The nanobody covered a stretch of β-strands on its target, a PqqD family protein from an unclassified Rhodococcus, along with nearby loops and helices. CDR1 and CDR2 lay against the strands, framework residues met a loop between them, and CDR3 reached across to the helices. All structures and changes in binding described here were computed, not measured.

Target sequence: MSQTFVVEASRVTWTNSGVEIVILDLEGSQYFALNESGCELWPLLVNGTSRDDMIAKLVDEYKISEDVAAQDVDALLDGLLERNIVKVADGSI

Starting nanobody: QVQLVESGGGSVQAGGSLRLSCAASGSISSIKGMAWFRQAPGKGREGVAVIASATVYRDAVKGRFTISQDNAKNTLYLQMNSLKPEDTAMYYCAAARAVRYSFRLLYLDAVDYWGQGTQVTVSS

Predicted complex (target, then binder):
């Protein structure tokens, strides 16, 4: 059973600079940035995505192993969830 | 060590304008981005605008506020036009160094430095 992760749009606003995603936390005292590789994943997260889809995206785009992609996706999701930038979506509608 | 000093706050009638400045000094080569935050009495601090590789604004200030910087003077600005009573707050300059949370894909910047703030008061 895969979970769906989605940006918490009520808490953040963002802009893609072409090299980074710059994210302003509307509710807190921080801003964040995602590097160029995070820019490939951010649109998926905006629409709602799974762990496996993000891994596949990185493998396809960067030709890295699935194990490396999984480590990086898990680190990204952990960081975004901890900061309330993304959430686990309620079940499918 | 980075020091941030705000100036340009004051009192203005609704519809007026103010320009905030923030002078940065110290180890400024490590700064990746700068921002303005604000805090009204009895409320939490909230993000207003950030300037890094792009600019991002809180929706409530889009079209009225402009964040900018002069790298030659190491100074951050916030031009505030069409001011409203709800813009009344202490405004803080903030700076972040790059922080890496992943070796290959991701970093998250985090604010490391804060100014002491400058008060903006907008009367109706």
């Amino acid at each position: 059973m895969s979970q769906t992760f989605v940006v918490e749009a009520s808490r953040v606003t963002w802009t893609n600079s072409g090299v980074e995603i710059v994210i302003l936390d509307l509710e807190g005292s921080q801003y964040f940035a995602l590097n160029e590789s995070g820019c490939e994943l951010w649109p998926l997260l905006v629409n709602g995505t799974s762990r496996d889809d993000m891994i596949a995206k990185l493998v396809d785009e960067y030709k890295i192993s699935e194990d490396v992609a999984a480590q990086d996706v898990d680190a990204l999701l952990d960081g975004l969830l901890e900061r309330n930038i993304v959430k686990v979506a309620d079940g499918s509608i | 060590q980075v020091q941030l000093v705000e100036s340009g706050g004051g009192s203005v009638q609704a519809g007026g304008s103010l320009r905030l400045s923030c002078a940065a000094s110290g180890s400024i080569s490590s700064i990746k981005g700068m921002a303005w935050f604000r805090q009204a009495p009895g409320k939490g601090r909230e993000g207003v605008a950030v300037i890094a590789s792009a600019t991002v604004y809180r929706d409530a200030v889009k079209g009225r506020f402009t964040i900018s910087q002069d790298n030659a003077k190491n100074t951050l600005y916030l031009q505030m036009n069409s001011l409203k009573p709800e813009d009344t707050a202490m405004y803080y300059c903030a700076a972040a160094r790059a922080v890496r949370y992943s070796f290959r894909l991701l970093y998250l910047d985090a604010v490391d430095y804060w100014g002491q703030g400058t008060q903006v008061t907008v009367s109706s």

Residues are numbered sequentially along each chain, without an antibody numbering scheme. Each candidate was made from the incumbent, the best design up to that point.

## Candidate 1

R58→F in CDR2 came with S102→H in CDR3. The arginine lay against target L26 and hydrogen-bonded to its backbone, while the serine grazed target D72. The prediction was that, with both replacements, the nanobody would bind worse. No reliable pose emerged. Phenylalanine cannot supply the arginine's hydrogen bond, but either replacement could have been responsible.

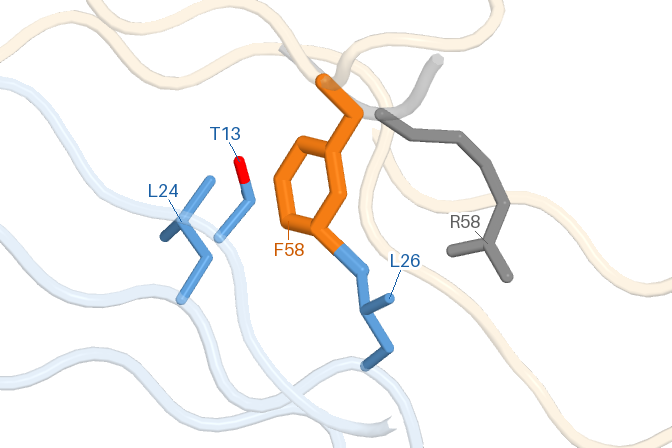
R58→F beside target T13, L24 and L26, with the old side chain gray, the new one orange and target residues blue. Here and below, any dashes link polar atoms that lie close in one sampled model; the discussion ignores those that don't recur across predictions.

## Candidate 2

L108→P changed a CDR3 leucine that rested on target F32. In the model, this seemed to hurt, and the nanobody could not be placed with confidence. Proline probably gave up hydrophobic reach, and may also have distorted the loop.

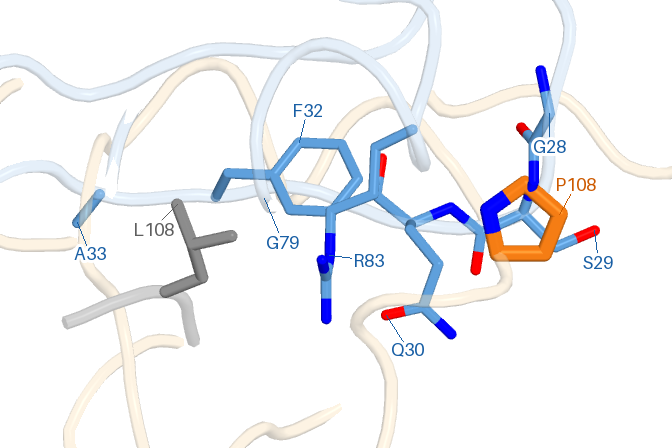
L108→P laid onto the earlier design's pose, near target F32, A33 and R83.

## Candidate 3

Y107→H replaced a CDR3 tyrosine that only brushed target A33 and L34. Following this replacement, the complex was predicted to be more stable, and the candidate became the incumbent. H107 settled against target N35, their backbones hydrogen-bonded. Binder R45 also reached target S29, and binder F103 met target A75 and L76. I suspect the smaller ring let the loop's backbone come closer.

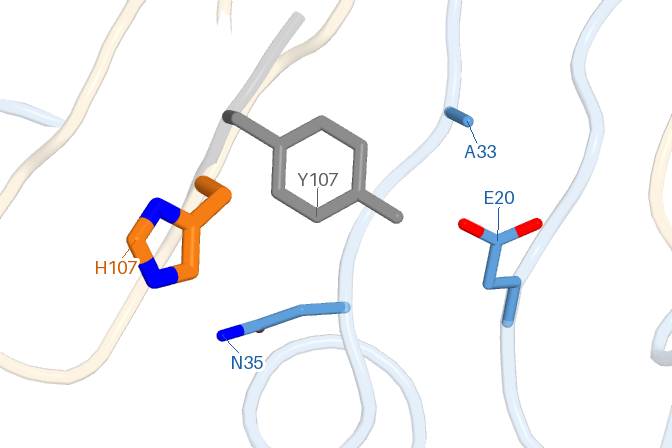
Y107→H with target E20, A33 and N35.

## Candidate 4

V56→H altered a CDR2 valine nestled among target T13, W14, V22 and L24. Computed binding came out far weaker than for the incumbent. There was no trustworthy pose to inspect, but a rigid, polar ring probably suited this largely hydrophobic patch poorly.

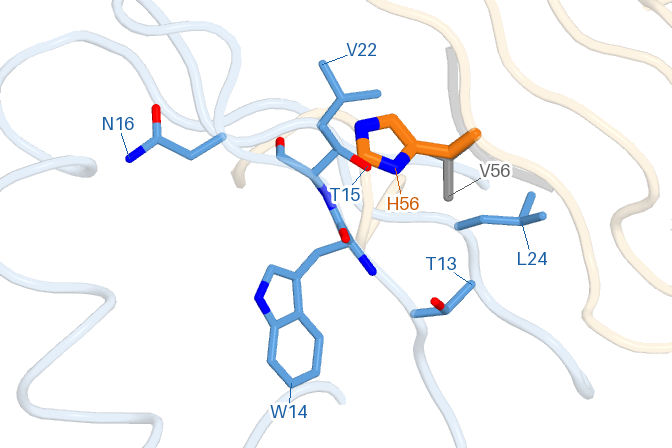
V56→H laid onto the earlier design's pose, among target T13, W14, V22 and L24.

## Candidate 5

Y101→D replaced a CDR3 tyrosine that leaned on target R83 and hydrogen-bonded to it. I'd call this neutral for predicted binding, and the incumbent stayed. The aspartate found no lasting partner, while binder F103 left target L76 and binder R104 left target V68. Apparently these contacts contributed little.

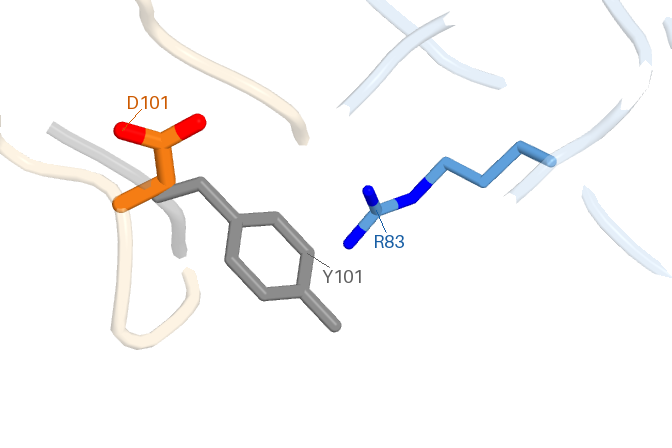
Y101→D with target R83.

## Candidate 6

G33→S in CDR1 was paired with L108→I in CDR3. The glycine made a backbone hydrogen bond to target Y31, and the leucine by now touched target F32, L34 and R83. With both made, the nanobody was expected to bind better, and both were carried forward.

S33 kept the backbone bond and added packing and another hydrogen bond to target Y31, which binder F37 now touched too. I108 lay against target F32, L76 and R83. A fuller grip on the tyrosine or a better fit against the helix could explain the gain; the two were not separated.

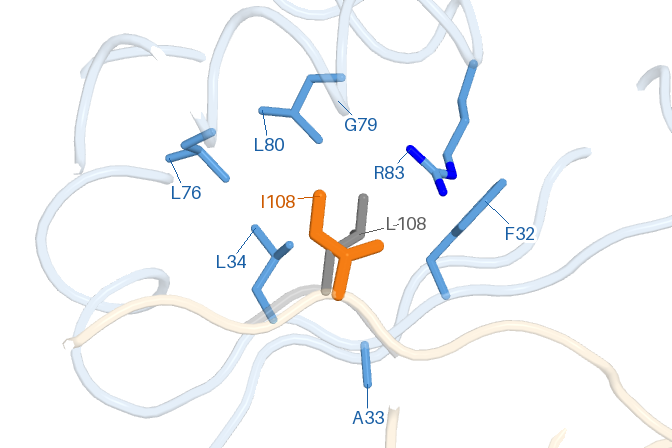
L108→I among target F32, L34, L76 and R83.

## Candidate 7

I108→D put a carboxylate where the isoleucine met target F32, L76 and R83. The change seemed to hurt modelled binding badly. D108 formed a salt bridge with target R83 but lost the hydrophobic packing, and binder A96 came off target Y31. An ion pair was probably poor compensation for placing charge against so nonpolar a surface.

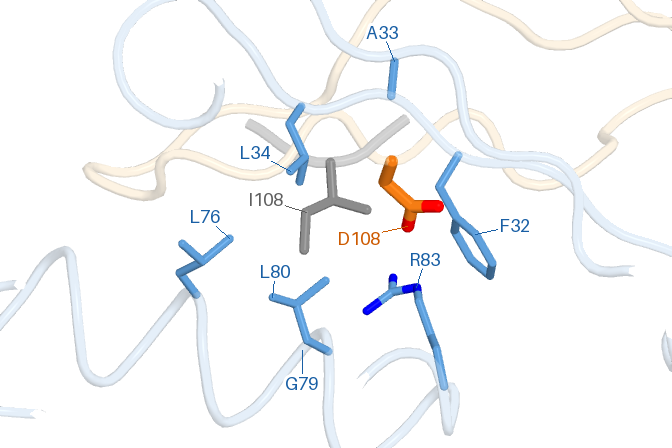
I108→D among target F32, L34, L76 and R83.

## Candidate 8

A94→F enlarged a residue at the base of CDR3 that scarcely reached target Y31. Afterward, the computed complex was less stable. The phenylalanine did contact that tyrosine, but binder A96 lost its hold there, binder V50 left target V22, and binder S53 lost a backbone hydrogen bond to target E20. The added bulk likely displaced its neighbours.

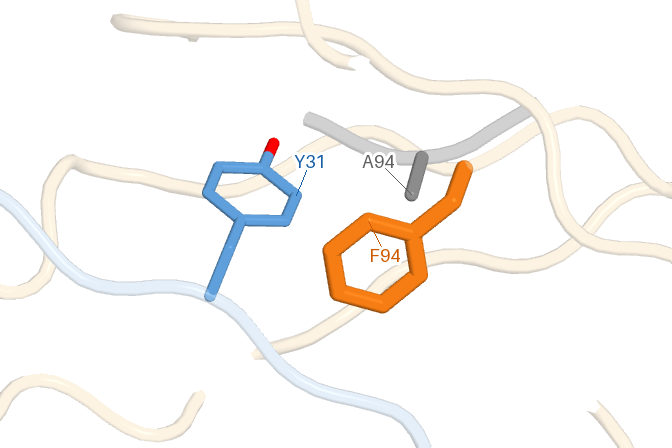
A94→F beside target Y31.

## Candidate 9

L105→Y changed a CDR3 leucine that touched target Y62 and made backbone hydrogen bonds to target N35 and S37. Predicted binding came out about equal to that of the incumbent, which was retained. The tyrosine kept those interactions, adding packing with target I64 and V68 and a backbone bond to target D72. There was evidently room for a ring, though the extra contacts brought no clear benefit.

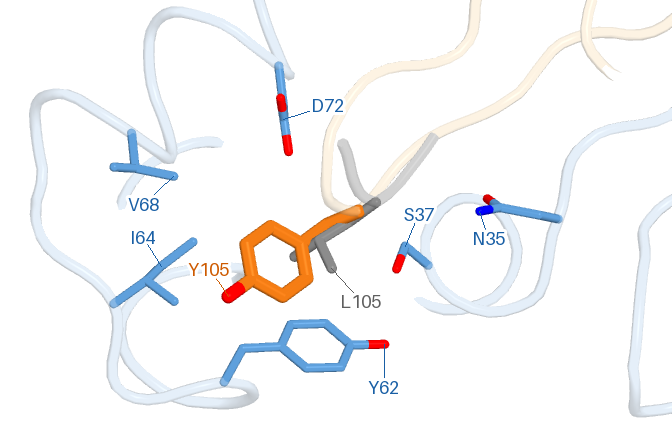
L105→Y with target N35, S37, Y62, I64, V68 and D72.

## Candidate 10

I108→G removed the CDR3 side chain lying against target F32, L76 and R83. On the prediction, I'd call it a heavy loser for binding. No dependable pose was found. Glycine presumably left the hydrophobic site empty and loosened the loop.

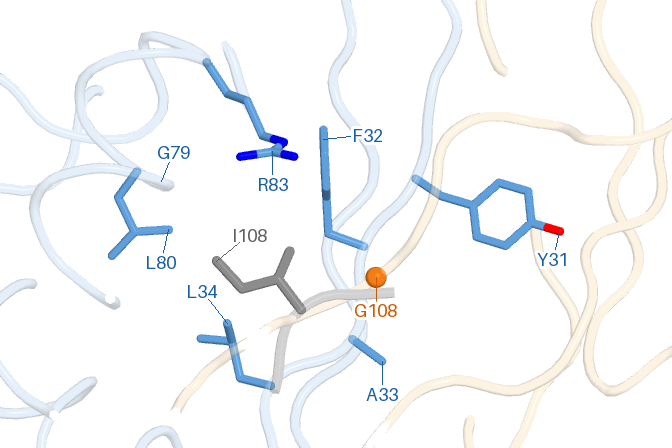
I108→G with target F32, L34, L80 and R83.

## Candidate 11

A54→S in CDR2 accompanied L105→N in CDR3. The alanine sat on target T15 and S17; the leucine touched target Y62, with backbone bonds to target N35 and S37. So altered, the nanobody was predicted to bind about equally well, and neither replacement was kept. S54 made only glancing contacts, and N105 retained just the bond to target N35. Both positions appeared tolerant, although the contacts do not explain why these losses cost so little.

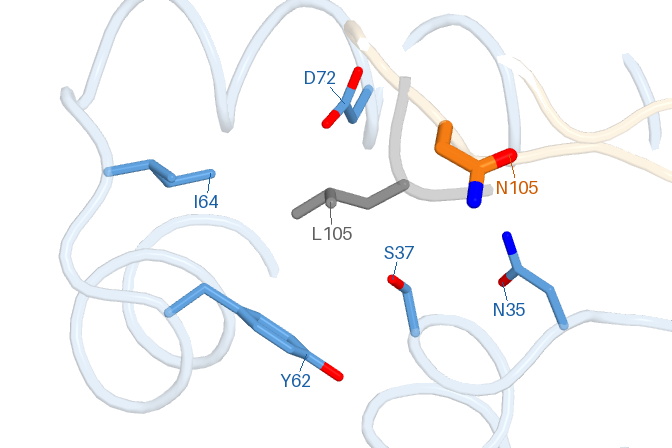
L105→N with target N35, S37 and Y62.

## Candidate 12

A110→Q lengthened a CDR3 residue that skimmed target Q30 and Y31. This seemed to do nothing appreciable to computed binding, so the alanine stayed. The glutamine reached target F32 and hydrogen-bonded to target R83, perhaps only repaying the cost of ordering and desolvating a flexible side chain.

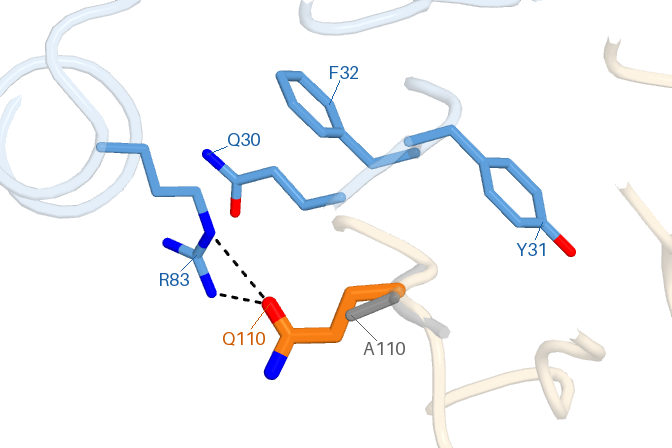
A110→Q with target Q30, Y31, F32 and R83.

## Candidate 13

D109→N neutralized a CDR3 aspartate that sat near the like charge of target E20 and shared a backbone-to-backbone hydrogen bond with target A33. Following the replacement, the modelled complex was less stable. N109 touched target Y31, but the backbone bond was gone, as was the packing of binder H107 on target N35. Disturbing the loop may have outweighed any relief from repulsion.

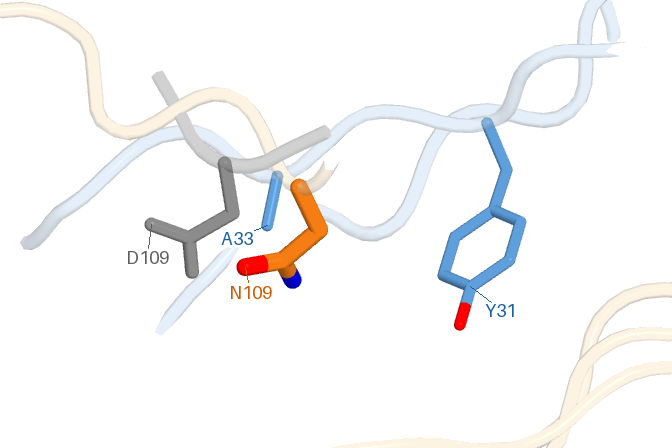
D109→N with target Y31 and A33.

## Candidate 14

R58→A came with I108→M. The CDR2 arginine held target L26 by packing and a hydrogen bond, and the CDR3 isoleucine contacted target F32, L76 and R83. Predicted binding came out weaker than for the incumbent. A58 hardly reached the target, and M108 kept only target F32. Either loss could account for the decline.

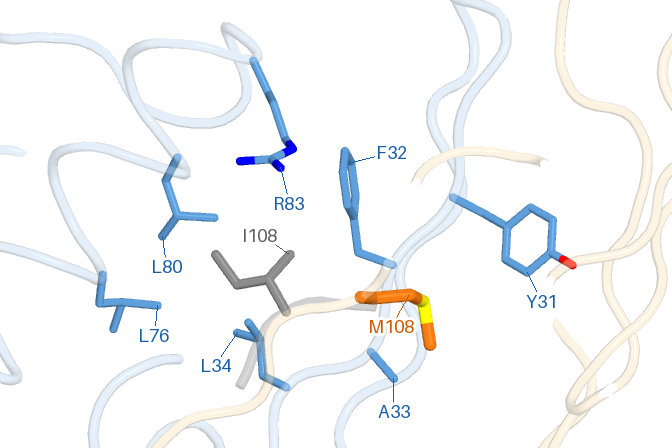
I108→M among target F32, L34, L76 and R83.

## Candidate 15

V56→L added a carbon to the CDR2 side chain set among target T13, W14, V22 and L24. I'd call this a predicted winner for binding, and it became the incumbent. Leucine kept those partners and extended to target T15 and I23, although binder V50, A52 and A54 each gave up some packing. Given the histidine result, the patch seemed to reward extra size when it was aliphatic.

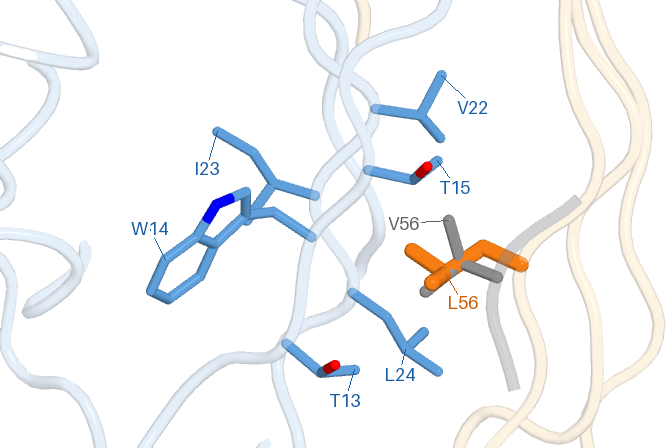
V56→L among target T13, W14, T15, V22, I23 and L24.

## Candidate 16

R58→G removed the CDR2 side chain that lay along target L26 and bonded to its backbone. With this replacement, the nanobody was expected to bind far worse. The glycine merely grazed target L24 and L26. Changed alone this time, the arginine looked like an anchor, consistent with the paired phenylalanine and alanine results, though glycine's flexibility may have added to the cost.

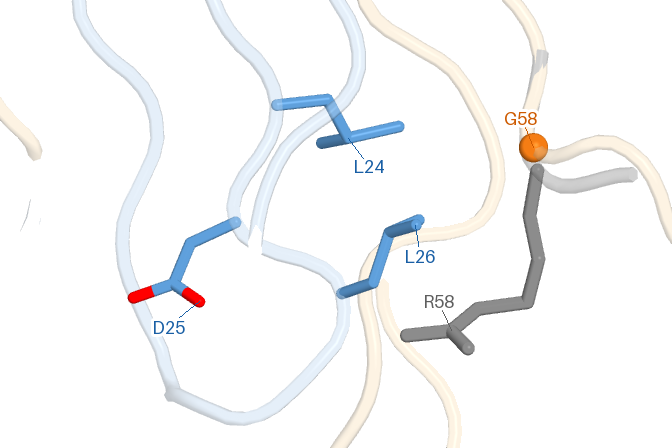
R58→G with target L24, D25 and L26.

## Candidate 17

Y101→R and V111→A both fell in CDR3. The tyrosine by now had no persistent target contact, while the valine touched target Q30 and Y31 and made a backbone hydrogen bond to the former. The pair seemed to help predicted binding and was carried forward.

R101 had no steady partner either, and A111 kept the backbone bond and its contact with target Y31. The gains lay elsewhere: binder R45 hydrogen-bonded to target S29, binder L106 reached target L58, and binder H107 added a backbone bond to target N35. The loop may have reseated, but neither replacement can be credited alone.

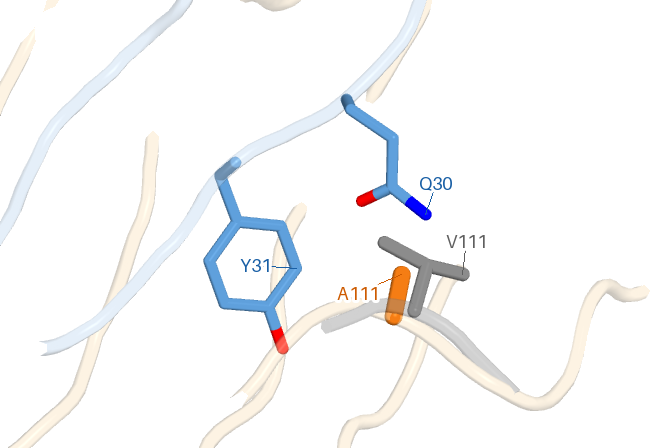
V111→A with target Q30 and Y31.

## Candidate 18

A54→S was combined with H107→Y. The CDR2 alanine rested on target S17, and the CDR3 histidine held target N35 through packing and backbone hydrogen bonds. The resulting complex was computed to be less stable. S54 barely reached the target, and Y107 still touched target N35 but lost the bonds. The earlier isolated comparison at position 107 makes the tyrosine the likelier cause.

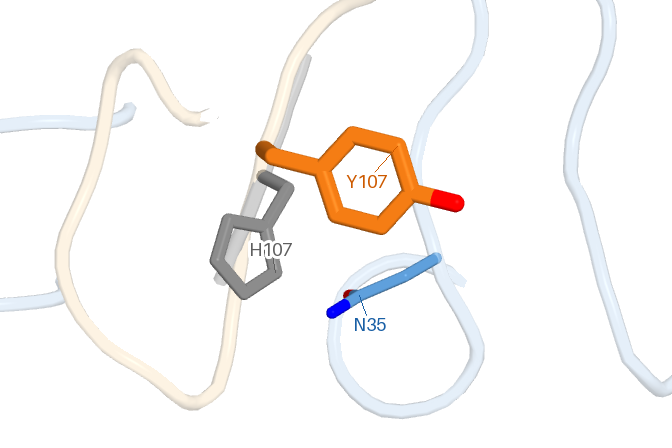
H107→Y beside target N35.

## Candidate 19

R97→E was combined with H107→Y, both in CDR3. The arginine had no consistent target contact, whereas the histidine was packed against target N35 and bonded to it. Modelled binding came out far weaker than for the incumbent. E97 found no partner, Y107 only brushed target A33 and L34, and binder L105 and L106 lost target Y62 and L41, respectively. The tyrosine probably contributed again; the charge reversal may have unsettled the loop, but its contacts offer no explanation.

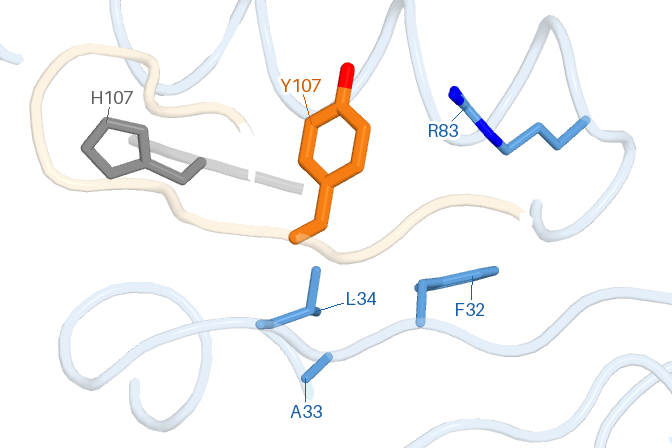
H107→Y with the old binder laid onto the new pose, near target F32, A33, L34 and R83.

## The best design and what the target favored

Candidate 17 was the best overall, carrying G33→S, V56→L, Y101→R, Y107→H, L108→I and V111→A. It was predicted to bind far better than the starting nanobody, with a confidently modelled interface.

Final nanobody: QVQLVESGGGSVQAGGSLRLSCAASGSISSIKSMAWFRQAPGKGREGVAVIASATLYRDAVKGRFTISQDNAKNTLYLQMNSLKPEDTAMYYCAAARAVRRSFRLLHIDAADYWGQGTQVTVSS

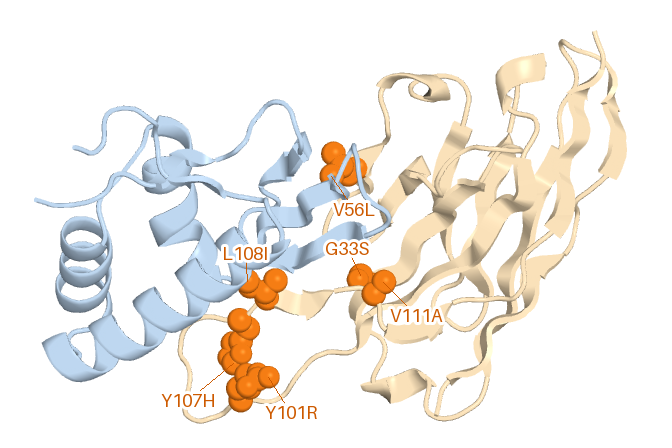
The whole final complex, with the target pale blue, the binder pale orange and side chains that differ from the start as orange spheres.

The predictions favored aliphatic anchors at binder positions 56 and 108: leucine on the strand patch around target W14, V22 and L24, and isoleucine between target F32 and the helix bearing L76 and L80. They also favored arginine at 58, reaching the backbone of target L26, and histidine at 107 and aspartate at 109, whose backbones paired with target N35 and A33. Small binder residues at 33, 35, 94, 96 and 111 left room for target Y31, while positions 101, 105 and 110 tolerated quite different side chains.

The models argued against histidine at 56, glycine at 58, phenylalanine at 94, tyrosine at 107, asparagine at 109, and proline, glycine or aspartate at 108. A new salt bridge or aromatic contact did not improve predicted binding when it came at the expense of an anchor's packing or of neighbouring contacts.